# Side-chain replacements in a nanobody directed at a HicB-like antitoxin

A helical surface that mixes charged and greasy side chains poses a double problem: a binder must cover the nonpolar patches without burying charges that have no partner. Here the surface belongs to a HicB-like antitoxin domain-containing protein from the Terrabacteria group, and the binder is a 124-residue nanobody. All structures are computer models, and all effects on binding are predicted from them rather than measured.

Target sequence: MSEKDIEYYLALPYKVVLHPAQEGGYVAEIPDLPGCLTQGETIEEAINMIQDAKVCWLRSALEDGVEIPEPGQTLDEYSGGSTFVGSQK

Starting nanobody: QVKLEESGGGLVQAGGSLRLSCAASERSVSYYNMAWFRQAPGAEREFVAVISALGSFTYYADSVKGRFTISRDNAKVTVYLQMNNLKREDTAVYFCAVPRNYRIETDPDDVDYWGQGTQVTVSS

The predicted pose of the binder on its target:
């Protein structure tokens, strides 16, 4: 029987929000997944990286048994989520 | 069960190149970060490189940066390690790995699945 697995959540219409950064580049976040954010130097880079951050966030939440918010239901329940920071330092 | 099968190891002269491959048995592996580790005789396993699930981010150990390139092909559920300008200190068993969590540096204690390893030997 089907349970909500990562493919279920990846098919949901989570919104991505981009914020221009003061020093240049962009911060991308998924508001319905608290702490799911990243940054890139271009819009394309930030969009690609937030998709990777989404996969990481969902994988971690599923492995830890944490309830995963679906689009349009996010409250302040998950404050310690994963952060995916840009290129190698 | 996830199985990881490494290939491409062998004997190579210093300055040469090798390309390692790691094929995963389950399509679900395409949703995980993938990493390479290595272990020289008498040493602990050490991190080499990691690539994010969708390939937008890579990170390398300082000792291999600029010489090694990690990549992946999710249609084939395969990760690669292109190793150029090989040195004697690169001699090790190379392991493909699925880390539990994304981190800047992947700790071997945080690996969910290991391959069986492929030997790379760099001679003078």
């Amino acid at each position: 029987m089907s349970e909500k697995d990562i493919e279920y959540y990846l098919a949901l219409p989570y919104k991505v929000v981009l914020h221009p950064a003061q020093e240049g580049g962009y911060v991308a976040e998924i508001p319905d997944l608290p702490g799911c954010l990243t940054q890139g130097e271009t819009i394309e880079e930030a969009i690609n990286m937030i998709q990777d951050a989404k996969v990481c966030w969902l994988r971690s939440a599923l492995e830890d048994g944490v309830e995963i918010p679906e689009p349009g239901q996010t409250l302040d329940e998950y404050s310690g989520g994963s952060t995916f920071v840009g290129s190698q330092k | 069960q996830v199985k990881l099968e490494e290939s491409g190891g062998g004997l190579v002269q210093a300055g040469g190149s090798l390309r390692l491959s790691c094929a995963a048995s389950e399509r679900s592996v395409s949703y995980y970060n993938m990493a390479w580790f290595r272990q020289a005789p008498g040493a602990e396993r050490e991190f080499v490189a990691v690539i994010s699930a969708l390939g937008s981010f890579t990170y390398y150990a300082d000792s291999v940066k600029g010489r090694f390139t990690i990549s992946r092909d999710n249609a084939k559920v395969t990760v690669y390690l292109q190793m150029n300008n090989l040195k004697r200190e690169d001699t090790a068993v190379y392991f493909c790995a699925v880390p539990r969590n994304y981190r800047i540096e992947t700790d071997p204690d945080d690996v969910d699945y290991w391959g069986q390893g492929t030997q790379v030997t760099v001679s003078s």

Numbering is sequential along each chain, without an antibody scheme. Replacements are always in the nanobody, and target residues are marked as such. Each mutant is built on the current lead, the best design so far, and compared with it.

## CDR3 and CDR1

The first mutant is N101D, in CDR3. The starting design has no reliable docked structure, so N101 has no assignable contacts. The replacement is predicted to strengthen binding and gives the new lead. D101 holds no lasting contact with the target, leaving the gain unexplained.

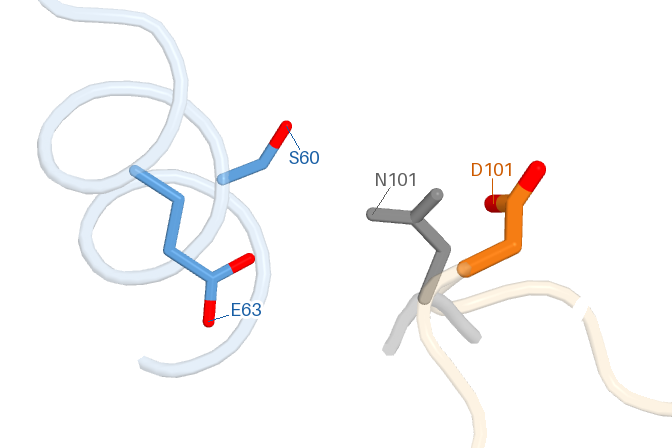
N101D near target S60 and E63, with the old side chain in gray, the new one in orange and target residues in blue. Throughout, dashed lines are the polar contacts of just the one model drawn; the text counts only contacts that most of the models share.

S30I+Y102S changes a CDR1 serine with no persistent contact and a CDR3 tyrosine that rests on target C56. The pair is predicted to be helpful and is carried forward. Neither new residue touches the target consistently, so the contacts offer no reason.

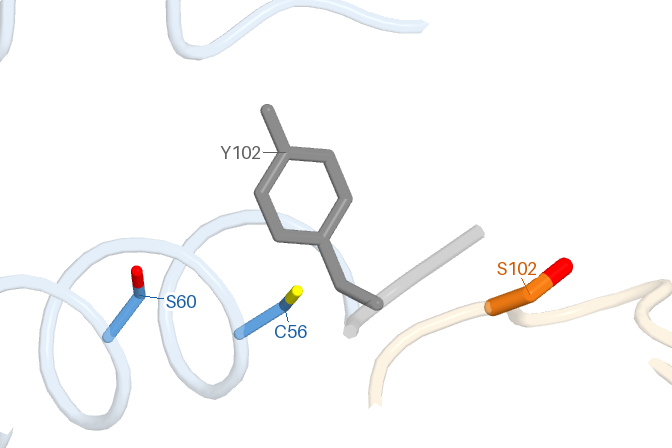
Y102S beside target C56 and S60.

## CDR2 and target D52

In S52N+L54Y, the outgoing S52 packs against and hydrogen-bonds to target D52. L54 lies on target Q51, D52 and V55, and gives D52 a backbone hydrogen bond. Binding is predicted to weaken sharply, and the lead stands. No dependable binding mode remains, perhaps because larger side chains crowd the loop away from the aspartate.

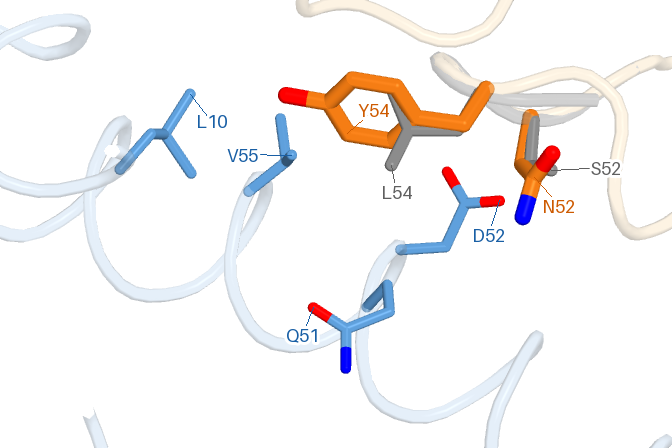
S52N+L54Y laid onto the earlier pose, with target L10, Q51, D52 and V55.

G55D+S56H alters the same loop. G55 only grazes target D52, while S56 packs on target N48 and M49 and hydrogen-bonds to D52 through both backbone and side chain. This mutant is predicted to be very harmful and is dropped. Its placement becomes uncertain. A new carboxylate could repel target D52, and losing glycine could strain the turn, though the histidine's share is unknown.

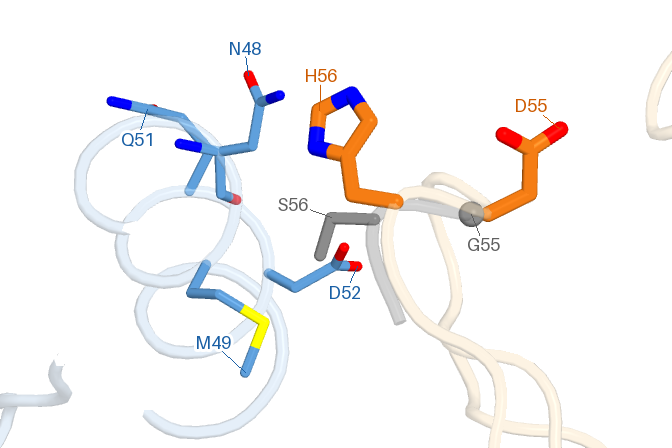
G55D+S56H among target N48, M49, Q51 and D52.

## The CDR1 tyrosines

Y31V+R103N replaces a CDR3 arginine that has no stable contact and a tyrosine that has several. Y31 covers target I6, L10 and V55, hydrogen-bonds to target E7, and bonds through its backbone to target R59. The mutant is predicted to diminish binding and is not kept. V31 packs on target I6, V55 and R59 and retains the backbone bond, but loses L10 and E7. Valine's short reach and lack of a hydroxyl are plausible causes, although R103N may contribute.

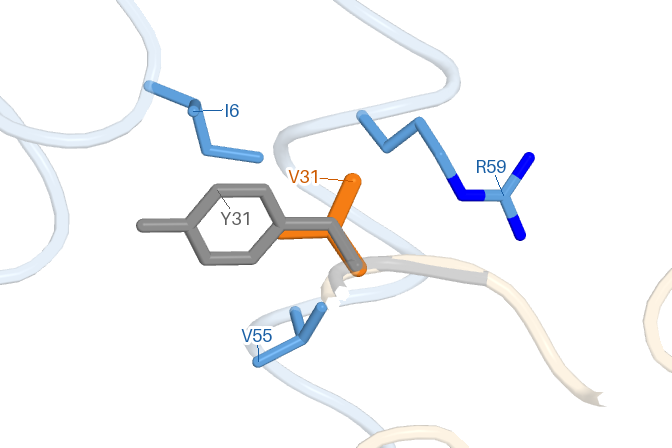
Y31V with target I6, V55 and R59, the old binder laid onto the new pose.

Y31I+Y32K+D101E removes that same tyrosine together with Y32, which packs on target R59 and hydrogen-bonds to target E63. D101 by now brushes R59. A steep loss of binding is predicted, leaving the lead unchanged. The model finds no convincing arrangement. Losing both rings may be costly, and lysine may be repelled by target R59, but the three effects cannot be separated.

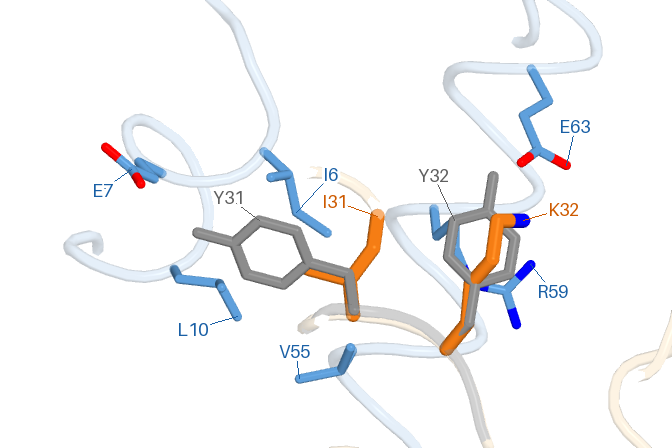
Y31I and Y32K laid onto the earlier pose, facing target I6, E7, L10, V55, R59 and E63.

## CDR2 along target N48 to V55

S52N alone changes the serine that hydrogen-bonds to target D52. It is predicted to weaken binding greatly and is discarded. The docking again becomes unreliable, so this replacement is damaging even without L54Y. Asparagine can also donate hydrogen bonds, which suggests that serine's small size and geometry matter.

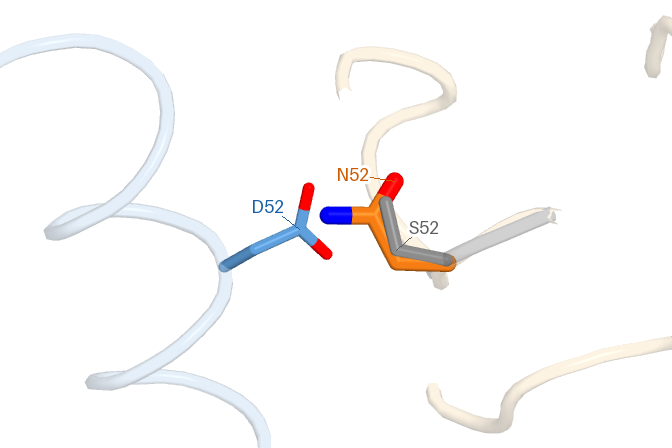
S52N laid onto the earlier pose, next to target D52.

S56H+F57Y exchanges the serine contacting target N48, M49 and D52, and a phenylalanine that lightly touches M49 and D52. Together they are predicted to boost binding, and this mutant becomes the current lead. H56 packs on target N48 and D52, keeping the backbone bond but not the side-chain one, while Y57 settles on target M49. Better packing may outweigh the lost bond. The result also points to G55D as the likelier problem in G55D+S56H.

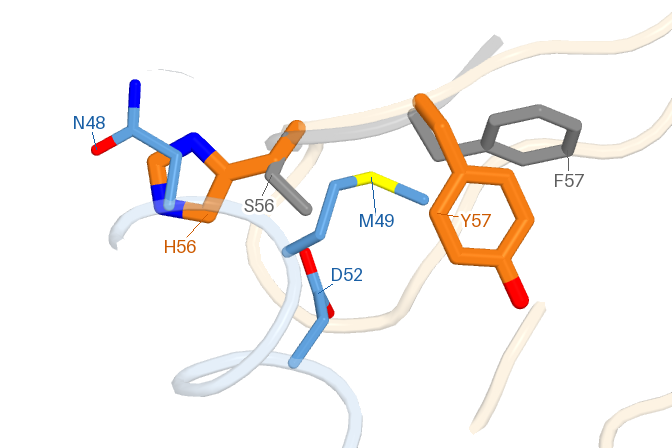
S56H+F57Y against target N48, M49 and D52.

L54F substitutes a ring for the leucine lying on target Q51, D52 and V55. The prediction is a severe weakening of binding, so leucine stays. The nanobody can no longer be placed with confidence. Since both residues are nonpolar, shape is the probable issue: a broad, rigid ring may not fit where branched leucine does.

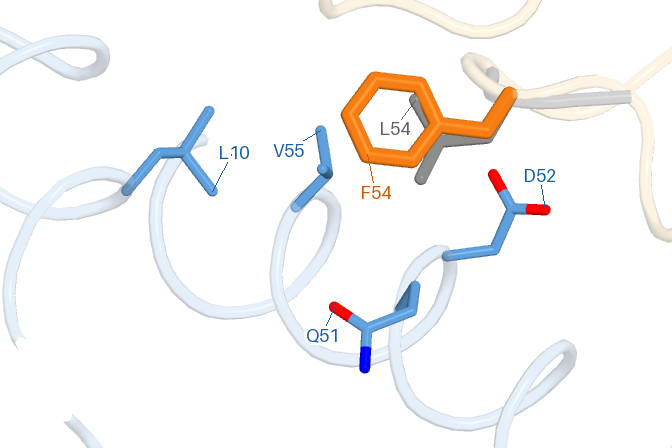
L54F near target L10, Q51, D52 and V55.

H56Y+Y57L replaces the histidine on target N48 and D52 and the tyrosine on target M49. The pair is predicted to be harmful and is set aside. Y56 and L57 touch the same residues as their predecessors, and the backbone bond survives, so the contacts do not account for the decline.

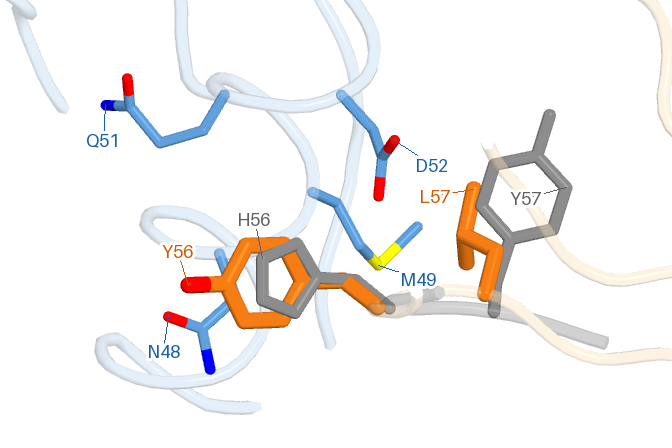
H56Y+Y57L beside target N48, M49, Q51 and D52.

## CDR1 and CDR2 across the helical face

Y31F+Y32V+A53I changes Y31, on the nonpolar patch and target E7; Y32, on target R59 and E63; and A53, whose backbone bonds to target D52. Binding is predicted to diminish drastically, and the lead is retained. No trustworthy complex emerges. Both tyrosine hydroxyls are gone, and isoleucine may be too bulky for position 53.

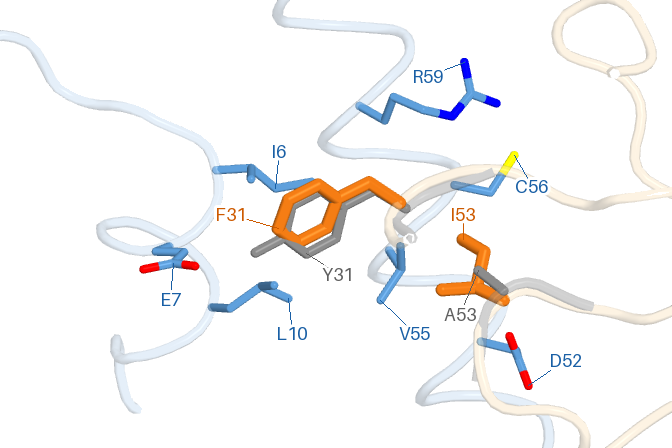
Y31F and A53I laid onto the earlier pose, with target I6, E7, L10, D52, V55, C56 and R59.

Y32D+L54Y+H56Q replaces the tyrosine on target R59 and E63 and two residues that pack on target D52 and bond to it through their backbones. The combination is predicted to be highly harmful and is not adopted. Its binding mode is unresolved. This fits the earlier results for aromatic rings at position 54, without clearing the other two replacements.

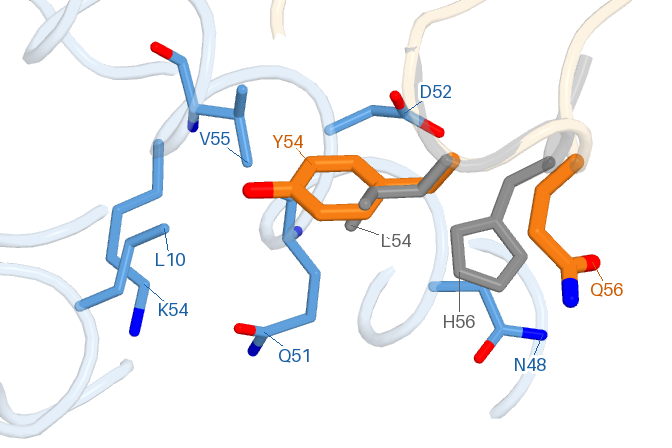
L54Y and H56Q laid onto the earlier pose, near target L10, N48, Q51, D52, K54 and V55.

Y31F+Y32I changes the two tyrosines that hydrogen-bond to target E7 and E63, respectively. It is predicted to weaken binding, and both tyrosines stay. F31 keeps the nonpolar packing and the backbone bond to target R59, and I32 still touches R59, but both glutamate hydrogen bonds vanish. A new salt bridge from nanobody R27 to target E7 apparently fails to compensate. That the complex holds together here also casts suspicion on A53I in the earlier triple mutant.

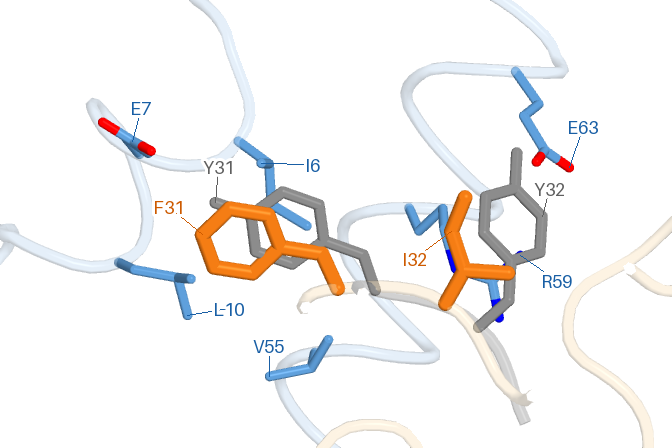
Y31F+Y32I facing target I6, E7, L10, V55, R59 and E63.

Y32D alone puts an acid in place of the ring spanning target R59 and E63. The replacement is predicted to diminish binding and is left behind. D32 packs on R59 and forms a salt bridge with it, but loses E63. An exposed ion pair seems to be worth less than a tyrosine that engages both residues.

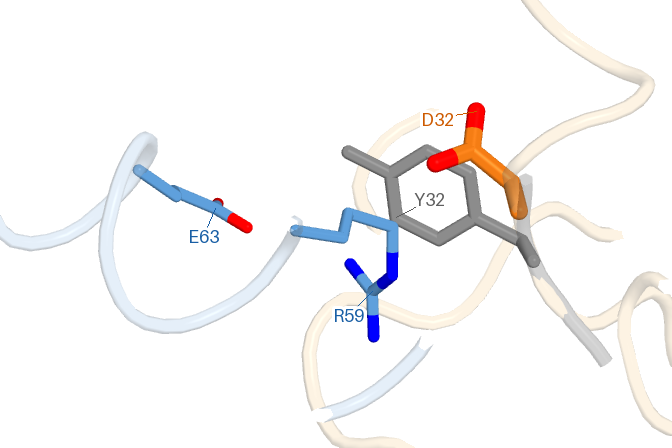
Y32D near target R59 and E63.

A53Y+H56T changes two residues whose backbones bond to target D52, with H56 also packing on target N48 and D52. A large drop in binding is predicted, and the lead holds. The docking is again indeterminate. Both mutants that enlarge A53 behave this way, suggesting little room there, though neither isolates the position.

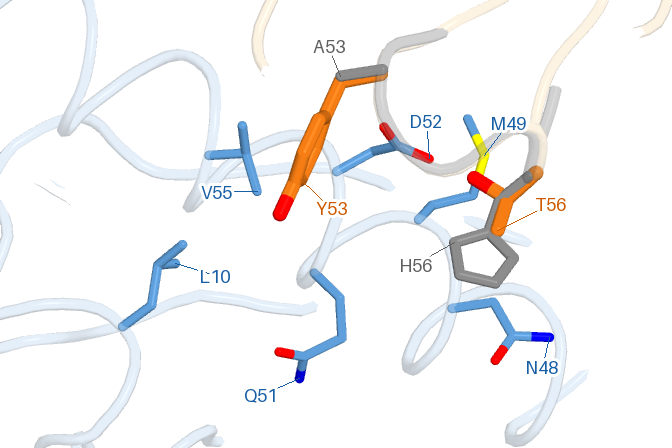
A53Y+H56T laid onto the earlier pose, with target L10, N48, M49, Q51, D52 and V55.

## CDR3 near target C56

S102Y+I104G+T106I restores the original tyrosine at position 102, where serine now touches target C56. I104 and T106 have no regular target contact. This mutant is predicted to strengthen binding and takes over as the lead. Y102 packs on target D52, A53 and C56 and hydrogen-bonds to the backbone of target A53, while G104 and I106 make no steady contact. Elsewhere, Y31 gains packing on target E7 but loses its backbone bond to R59, and Y32 no longer packs on target E63.

The tyrosine's wider footprint may help. However, Y102 was removed in an earlier favorable mutant, so its value may depend on context, or the accompanying replacements may be responsible.

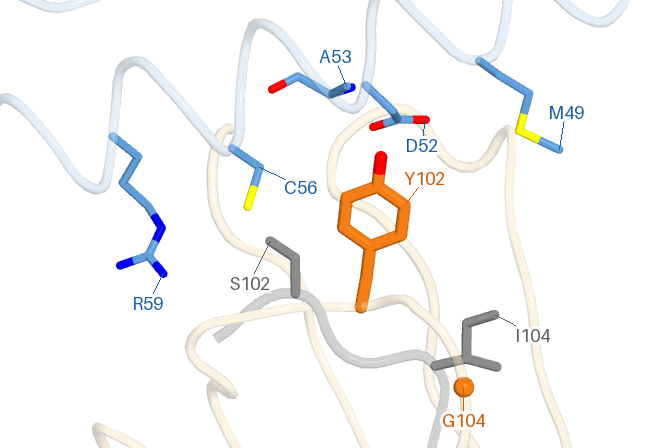
S102Y and I104G with target M49, D52, A53, C56 and R59.

## The resulting interface

The best design overall carries S30I+S56H+F57Y+N101D+I104G+T106I. It is predicted to bind far better than the starting nanobody, with moderate confidence in the modelled interface.

Final nanobody: QVKLEESGGGLVQAGGSLRLSCAASERSVIYYNMAWFRQAPGAEREFVAVISALGHYTYYADSVKGRFTISRDNAKVTVYLQMNNLKREDTAVYFCAVPRDYRGEIDPDDVDYWGQGTQVTVSS

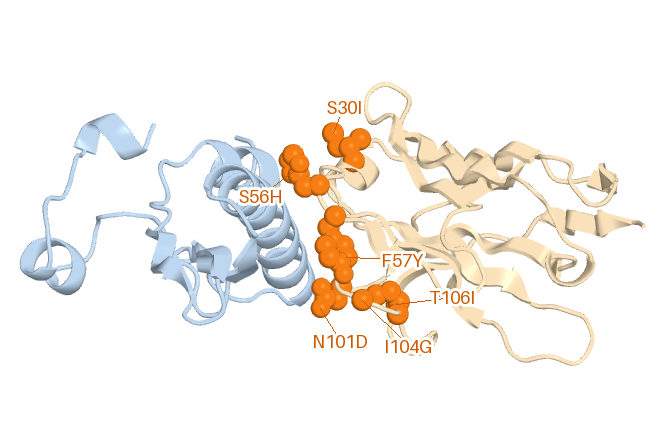
The final complex, with the target in pale blue, the binder in pale orange and side chains that differ from the start as orange spheres.

The predictions favor a compact CDR2 around target D52, which takes hydrogen bonds from the side chain of nanobody S52 and the backbones of nanobody A53, L54 and H56. They support serine at 52 and leucine at 54 most directly. Small residues at 53 and 55 also appear preferable, as does the H56 and Y57 pair over target N48 and M49.

In CDR1 they favor tyrosine at 31, with a ring for target I6, L10 and V55 and a hydroxyl for target E7, and tyrosine at 32 against target R59. In CDR3, Y102 covers target A53 and C56, and R103 hydrogen-bonds to the backbone of target L37. Nanobody R100 and D112 form salt bridges with target D64 and R59, respectively, though each also lies near a like charge and neither was varied.

The models argue against asparagine at 52, aromatic rings at 54 and trading Y32 for an acid. With less certainty, they also disfavor bulk at 53, an acid at 55 and purely nonpolar substitutes for the CDR1 tyrosines.